Student: The target is bacterial translation initiation factor IF-3, or possibly one domain of it: MGVSKIHYRGKRNQKTQERQTRSNYQIRAKEILLIDHENKQVGVMTPSEAMERAEEVGLDLVEVSPNAKPPVCKIMDYGKYQYEKNKRAREARKKQTKIVLKEIQFRPDTAEHDYQFKKRHVEDFLKNGWKVRATVRFRGREMLHTELGKNMLARLEEDVSELAEVEQPPRMETRVMYMLLTPKSS

The starting design is a 65-residue minibinder: SLDALVLFGDYLDPDEVARLQDDFDREEAEIYRRHPEGEAMARELGRLYADYFQLADRYAALAAQ

Here is the predicted structure of the unmutated complex.
């Protein structure tokens, strides 16, 4: 069995920077629609004019709807707004990751180095929030020793018990034994 | 579009937040349909955003009691 090169790197560098709300000098539109700190619409103006108003009340200019035409900005506390937005984004990602299912196949007599390699993939999938279907395929006379597959899946379950819960315990279907792992909430 | 979960998630259950999000999105789309560009569109859009921020403040005030 060939093993594909692993090309994935740490995901922290790519995901955390894609959802930052723009504020103050970061706002690039030529004109914006301003809502003031008292939730009153002020009208269309330049970001410079809006920032002046924000400074007068000791607050920030926050681009709350960048895709509106013109973009909509509000005078408010940026730190509070960004905190709530990041919190809700994390909750939404947890819900989405329950849709992804990854499958990884073991052999009944998987060698120790192959086991560790594949376990690392299982750990990575679980850390990404993905469900894992761990399978053991039996061929020919290997069917006389299905306990080897059960023992391996039991080992995997224990080895990843801090990252996952067993959604479906080991089941035999024809010549394939499989177990379904669900990542624990983080 | 306005993010209703950010504004209302602390005060309303998920079904109510989803309803508010749908209402906002529908009203915003209607404004663009009636007024593709111009001062009338900007005025209506501003009123819509202001209304929802005022609503969020109202829920926050009630929760503080």
């Amino acid at each position: 069995m060939g093993v594909s090169k692993i090309h994935y790197r740490g995901k922290r560098n790519q995901k955390t920077q894609e959802r930052q709300t723009r504020s103050n000098y970061q706002i690039r539109a030529k004109e914006i629609l301003l809502i003031d700190h008292e939730n009153k619409q002020v009208g269309v103006m330049t970001p410079s004019e809006a920032m002046e108003r924000a400074e007068e009340v000791g607050l920030d200019l926050v681009e709350v709807s960048p895709n509106a035409k013109p973009p909509v900005c509000k005078i408010m506390d940026y730190g509070k707004y960004q905190y709530e937005k990041n919190k809700r984004a994390r909750e939404a990602r947890k819900k989405q990751t329950k849709i992804v299912l990854k499958e990884i196949q073991f052999r009944p007599d998987t060698a120790e180095h192959d086991y560790q390699f594949k376990k690392r993939h299982v750990e990575d999938f679980l850390k990404n929030g993905w469900k894992v279907r761990a399978t053991v395929r039996f061929r020919g006379r290997e069917m006389l020793h299905t306990e080897l597959g059960k023992n391996m899946l039991a080992r995997l379950e224990e080895d990843v018990s801090e990252l996952a819960e067993v959604e479906q315990p080991p089941r035999m279907e024809t010549r394939v034994m499989y177990m379904l792992l669900t990542p624990k909430s983080s | 579009s306005l993010d209703a979960l950010v504004l209302f998630g602390d005060y309303l259950d998920p079904d109510e937040v989803a309803r508010l999000q749908d209402d906002f999105d529908r009203e915003e789309a209607e404004i663009y349909r009636r007024h593709p560009e111009g001062e009338a569109m900007a005025r209506e859009l501003g009123r819509l955003y202001a209304d929802y921020f005022q609503l969020a403040d109202r829920y926050a005030a009630l929760a503080a009691q």

How does it sit?

Tutor: Every structure and outcome here is a computational prediction, not a measurement. The binder's third helix lies across the target's strands, with Leu45 against target Leu33, Tyr49 against Ile35, Ser65 and Val72, and Phe53 against Asn39, Val64, Lys74 and Met76. The binder's first helix meets a target helix, where Val6 rests on Tyr81, Glu84 and Lys85, and Asp10 forms salt bridges with Lys87 and Arg88.

Student: Each step mutates the binder and is compared with the best design so far, the template. Briefly, what is predicted for Tyr49→Val and binding?

Tutor: It impairs it. Valine still packs against target Ile35 and Val72, but loses tyrosine's packing and hydrogen bond with Ser65. Binder Ser1, Tyr32 and Leu45 also lose contacts, while Ala42 and Ala50 gain some. The long ring and its hydroxyl probably help seat the binder.

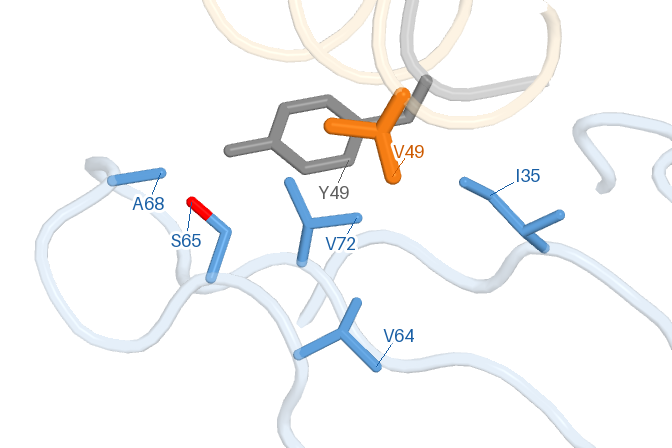
Tyr49→Val near target Ile35, Ser65 and Val72, with the old side chain gray, the new one orange and target residues blue. Each close-up shows one of several predicted models, with close polar atoms joined by dashes; a bond that most other predictions lack is treated as absent in the text.

Student: Is the variant with Val6→Pro, Asp10→Leu, Arg43→Lys and Ala50→Val a predicted gain, loss or neutral?

Tutor: A large loss. Pro6 keeps valine's partners and Val50 packs more closely than alanine, but Leu10 gives up the salt bridges and Lys43 loses a backbone hydrogen bond to target Gln41. Proline may also distort the first helix, though no mutation can be singled out.

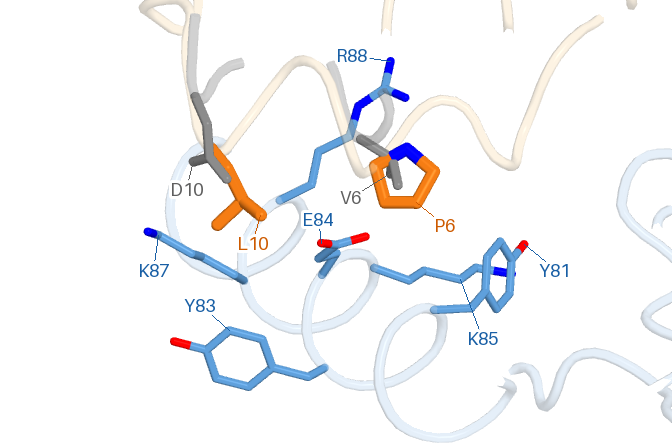
Val6→Pro and Asp10→Leu beside target Tyr81, Glu84, Lys85, Lys87 and Arg88.

Student: What happens to modelled binding if we go with Val6→Gln?

Tutor: It gets weaker. Glutamine hydrogen-bonds to the backbone of target Tyr81 and Lys85, but stops packing against Glu84, and the binder shifts. The new bonds apparently do not replace valine's compact, nonpolar fit.

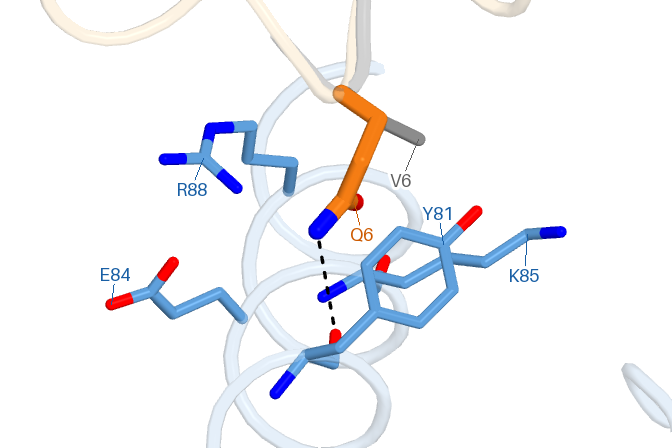
Val6→Gln near target Tyr81, Glu84 and Lys85, with the old binder overlaid on the new pose.

Student: Is Val6→Gly predicted to improve on the template?

Tutor: No, it is far worse, and the binder can no longer be placed with confidence. Glycine removes the side chain that rests on the target helix, and may loosen the binder's own helix too.

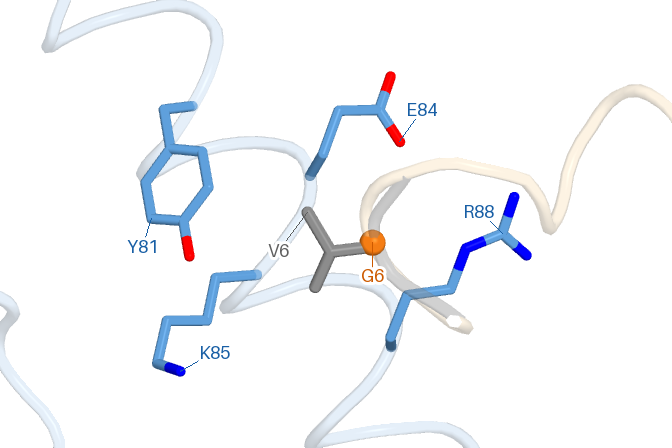
Val6→Gly near target Tyr81, Glu84 and Lys85, overlaid on the template's pose.

Student: And the forecast for Val6→Ser, briefly?

Tutor: It badly impairs binding, again with no reliable placement. Serine is small and polar, so it probably cannot cover the target's Tyr81 ring and the carbon stems of Glu84 and Lys85 as valine does.

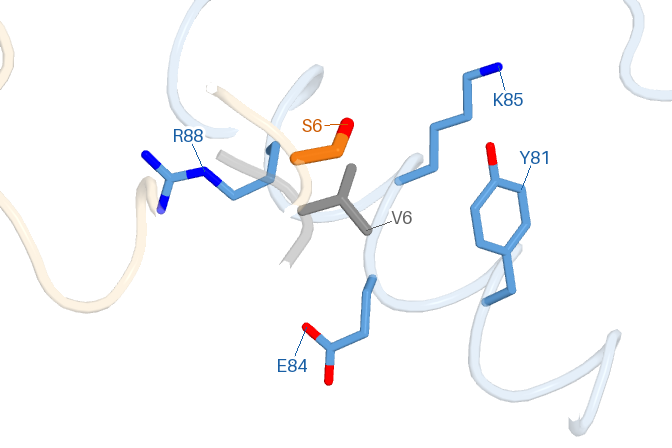
Val6→Ser beside target Tyr81, Glu84 and Lys85.

Student: How would you label the predicted effect of Leu45→Asp?

Tutor: A large loss. Leucine lies against target Leu33, whereas the variant finds no convincing pose. Pressing a charge against that greasy side chain would strip it of water without offering a partner.

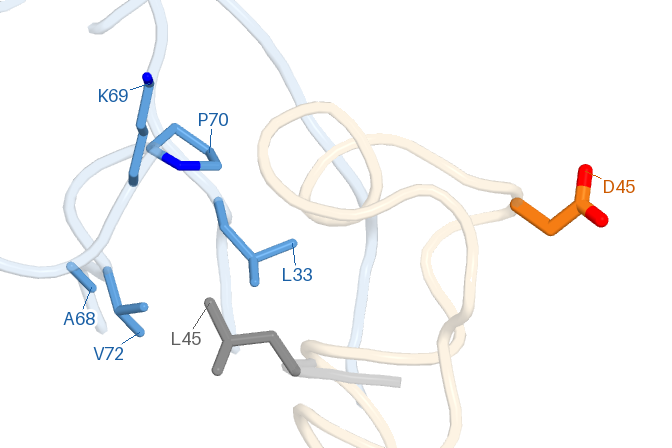
Leu45→Asp near target Leu33, Pro70 and Val72, overlaid on the template's pose.

Student: What should we expect from Gly46→Pro?

Tutor: Much weaker binding. The glycine only grazes target Leu33, Ile35 and Gln41, yet with proline the pose becomes uncertain. Proline adds bulk and lacks the backbone hydrogen a helix needs, so it may crowd the target or bend the third helix.

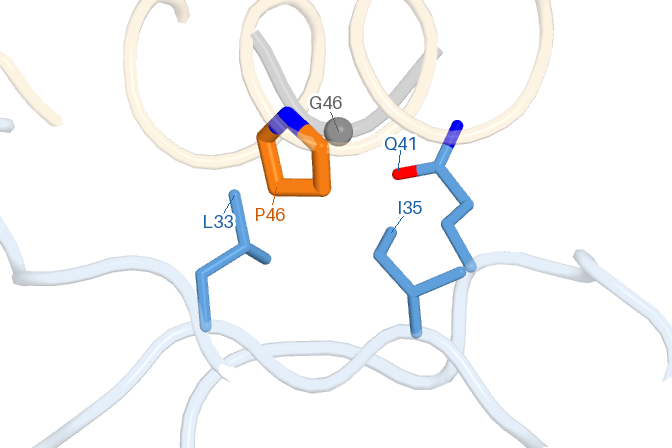
Gly46→Pro near target Leu33, Ile35 and Gln41, overlaid on the template's pose.

Student: Does Ala4→Met come out ahead in the predictions?

Tutor: Yes, an improvement, and it becomes the template. Neither residue touches the target steadily, but binder Leu2 now packs against target Val64, and Gly9 makes a backbone hydrogen bond to Arg88. The effect seems indirect, perhaps through how the first helix settles.

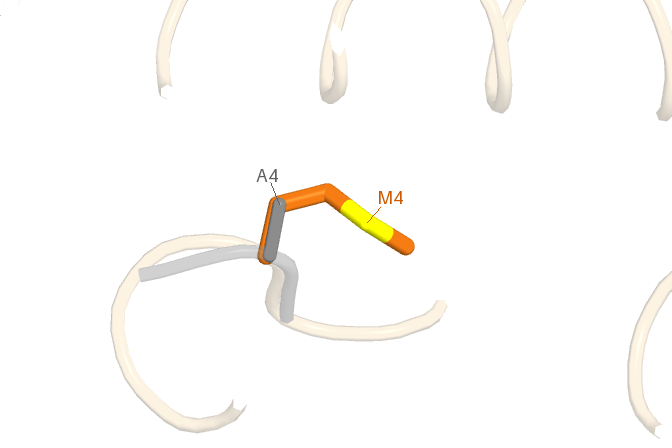
Ala4→Met, with no target residue near enough to draw.

Student: In short, how do Leu2→Glu, Val6→Arg, Arg43→Lys and Phe53→Leu affect predicted binding together?

Tutor: They impair it severely, leaving no trustworthy pose. Charges replace the nonpolar groups facing target Val64 and Tyr81, and the ring against Lys74 and Met76 disappears. Any of these could contribute.

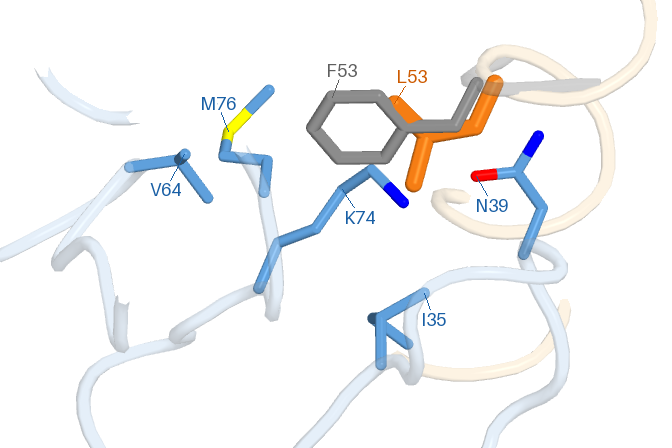
Phe53→Leu near target Asn39, Val64, Lys74 and Met76, overlaid on the template's pose.

Student: Gain, loss or neutral in the model for Leu5→Lys, Asp10→Glu, Glu28→Gln and Phe53→Glu?

Tutor: A large loss, with the binder's position unresolved. Lys5 would put a positive charge where leucine packs against target Arg88, and Glu53 a negative one beside nonpolar Val64 and Met76. Both look unfavorable, but neither is tested alone.

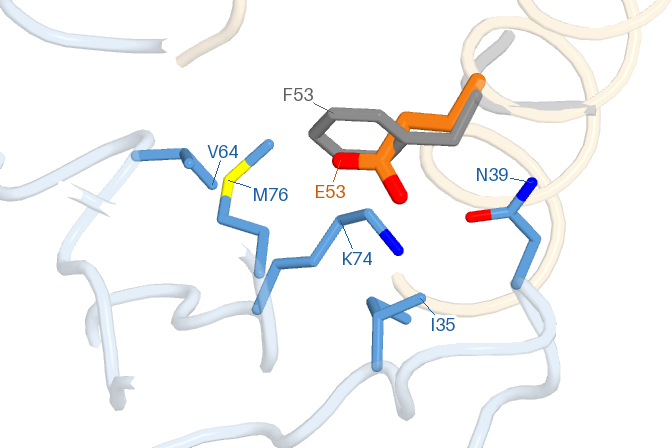
Phe53→Glu near target Val64, Lys74 and Met76, overlaid on the template's pose.

Student: What happens to computed binding with Ala50→Ser?

Tutor: It gets much weaker, and no dependable pose emerges. Alanine only brushes target Ile35, Asn39 and Gln41, so the contacts do not explain such a large effect from one added hydroxyl.

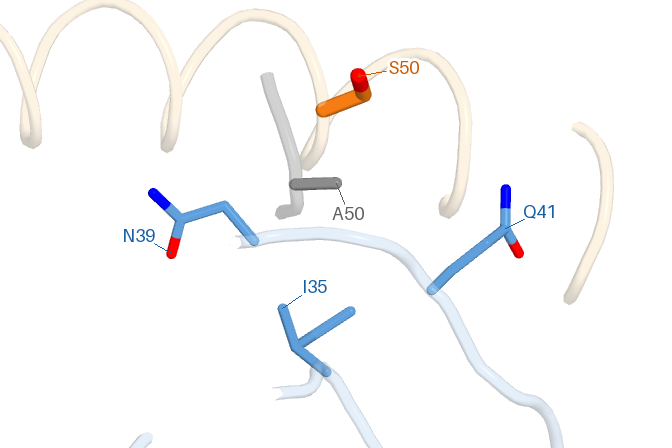
Ala50→Ser near target Ile35, Asn39 and Gln41, overlaid on the template's pose.

Student: Would Ser1→Met, Asp10→Ile, Ala50→Gly and Gln54→His be a predicted improvement?

Tutor: No, a long way backward. Met1 keeps the backbone hydrogen bond to target Ser65, while Ile10 trades the salt bridges for packing against Arg88. Gly50 hardly reaches Asn39, and both His54 and the backbone of Phe53 lack the earlier hydrogen bonds to it. A looser hold on that target loop may be part of the cost.

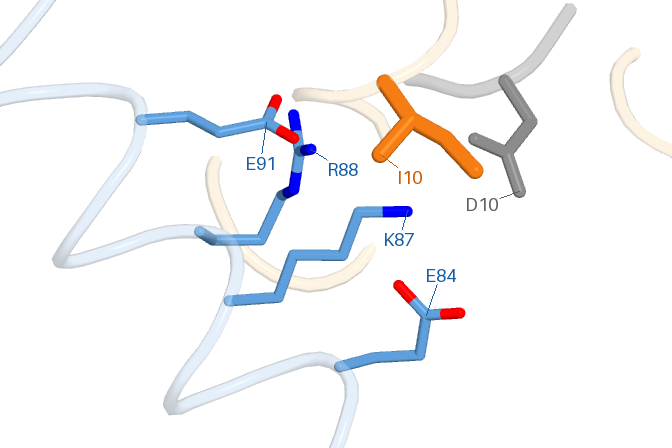
Asp10→Ile beside target Glu84, Lys87 and Arg88.

Student: Briefly, Met41→Gln and predicted binding?

Tutor: Little effect, so the template stays. Methionine here only skims target Lys69 and Pro70, and glutamine skims Lys69. Binder Leu45 loses its packing against Leu33 without evident cost. Position 41 seems peripheral enough to accept a polar group.

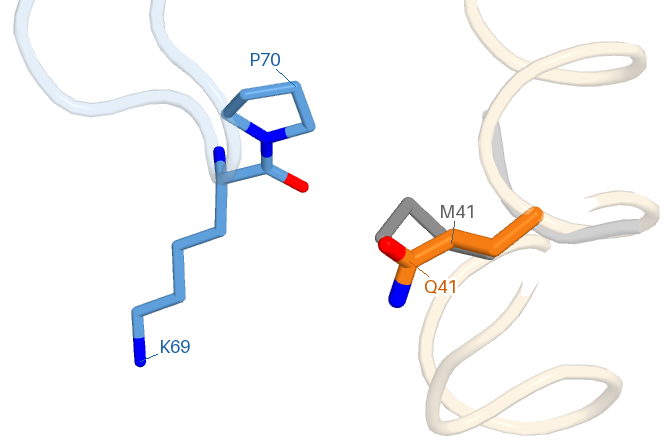
Met41→Gln near target Lys69 and Pro70.

Student: What label does the model give Phe53→Leu on its own?

Tutor: A large loss, with no clear pose. Phenylalanine spans target Asn39, Val64, Lys74 and Met76. Leucine is also nonpolar, so the ring's size and flat shape probably matter. This mutation could by itself account for the loss in the earlier combination containing it.

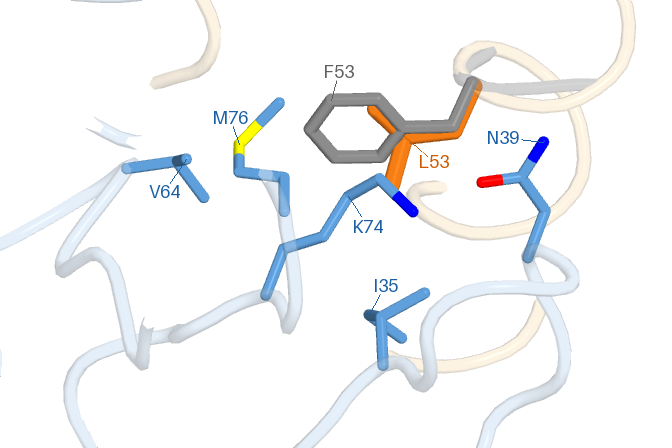
Phe53→Leu alone near target Asn39, Val64, Lys74 and Met76, overlaid on the template's pose.

Student: What is expected of binding if we go with Asp10→Lys?

Tutor: It improves, and Lys10 joins Met4 in the template. Aspartate forms salt bridges with target Lys87 and Arg88 but also sits near the like charge of Glu84. Lysine makes only glancing contact with Glu84 and Arg88. Relieving the repulsion may outweigh losing exposed salt bridges. Leucine and isoleucine remove that charge too, but their companion mutations obscure the comparison.

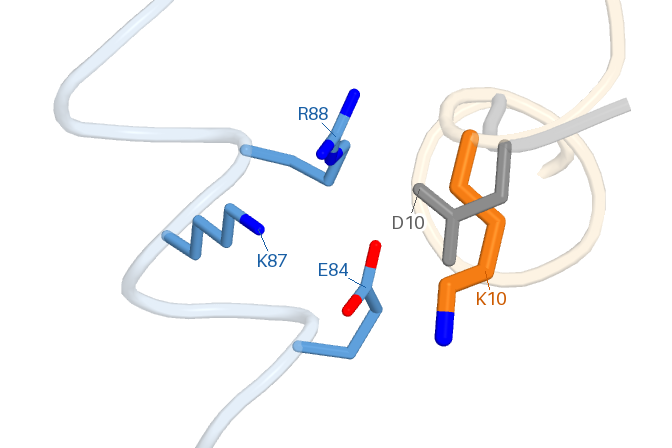
Asp10→Lys beside target Glu84, Lys87 and Arg88.

Student: Are Leu2→Lys, Val6→Glu, Glu28→Arg and Tyr32→Trp together predicted to beat the template?

Tutor: No, they fall far behind, and the pose is in doubt. Two nonpolar contacts become charged, with Glu6 facing the target's own Glu84. Trp32 also lacks the hydroxyl tyrosine offers the backbone of target Lys69. Their shares of the loss cannot be separated.

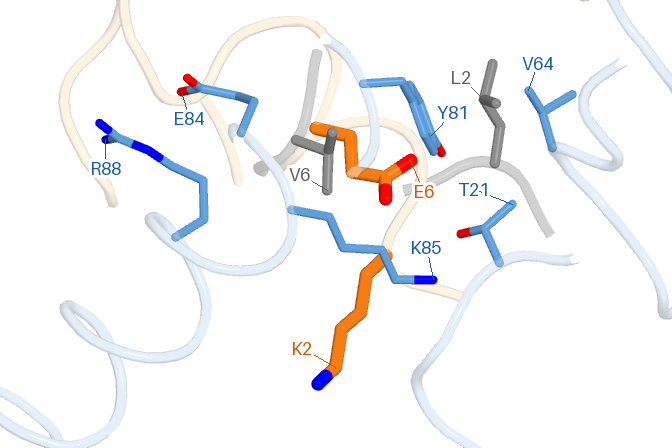
Val6→Glu and Leu2→Lys near target Val64, Tyr81, Glu84 and Lys85, overlaid on the template's pose.

Student: In brief, what do Glu37→Thr, Ala42→Val, Ala50→Ser and Gln54→Asn do to modelled binding?

Tutor: They improve it, and all four enter the template. Val42 packs against target Val44, which alanine scarcely reaches. Ser50 hydrogen-bonds to the backbone of Asn39, and Asn54 bonds to Asn39 itself where glutamine uses its backbone. Position 37 has no steady contact either way. Ser50 alone is a large loss on an earlier template, so its effect evidently depends on context, and no single mutation earns the credit.

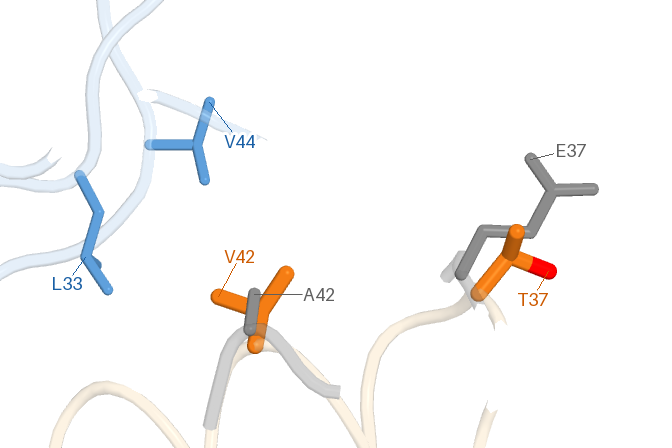
Ala42→Val and Glu37→Thr, with target Leu33 and Val44.

Student: Predicted gain, loss or neutral for Leu7→Phe, Leu45→Gln, Arg47→Ala and Phe53→His?

Tutor: A large loss. Phe7 adds packing against target Met76 and Tyr81, and position 47 still just brushes Gln41. However, Gln45 hardly meets Leu33, and His53 loses Val64 and Met76 while gaining a backbone hydrogen bond to Asn39. Thinner nonpolar contact along the third helix is a plausible cause.

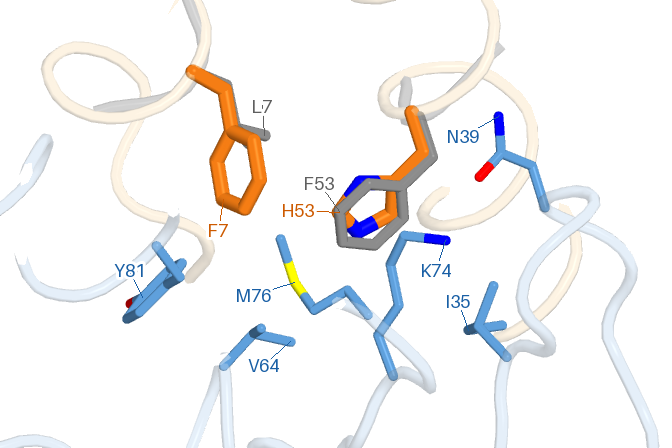
Phe53→His and Leu7→Phe near target Asn39, Val64, Lys74, Met76 and Tyr81.

Student: Which design is best overall?

Tutor: The one carrying Ala4→Met, Asp10→Lys, Glu37→Thr, Ala42→Val, Ala50→Ser and Gln54→Asn. It is predicted to bind far better than the start, with a confidently modelled interface: SLDMLVLFGKYLDPDEVARLQDDFDREEAEIYRRHPTGEAMVRELGRLYSDYFNLADRYAALAAQ

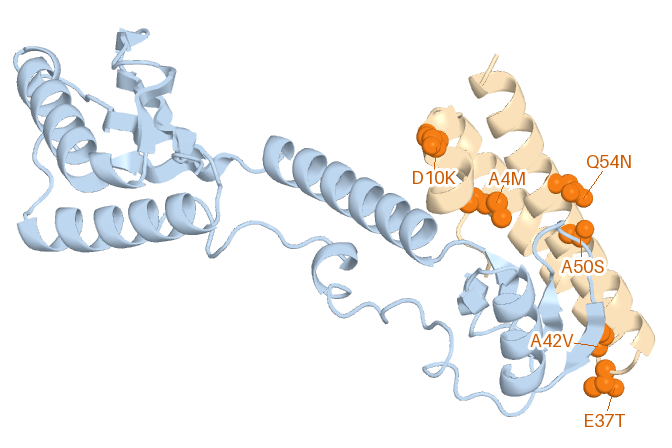
The final complex, with the target pale blue, the binder pale orange and side chains that differ from the start as orange spheres.

Student: So what does this target want from a binder?

Tutor: The predictions favor large aromatics against its strands: Phe53 over target Val64, Lys74 and Met76, and Tyr49 over Ile35 and Val72, hydrogen-bonded to Ser65. They favor compact, nonpolar Val6 against the target helix, and nonpolar Leu45 beside Leu33. At position 10, lysine is preferred to aspartate despite the lost salt bridges.

Around those anchors, the best design hydrogen-bonds to target Asn39 through Ser50, Asn54 and Asp57, and packs Val42 against Val44, though the mutations there are supported only as a group. Met4 seems to help indirectly.

The predictions argue against shrinking either aromatic, putting glycine or polar residues at 6, a negative charge at 45 or proline at 46, and introducing Ser50 on its own.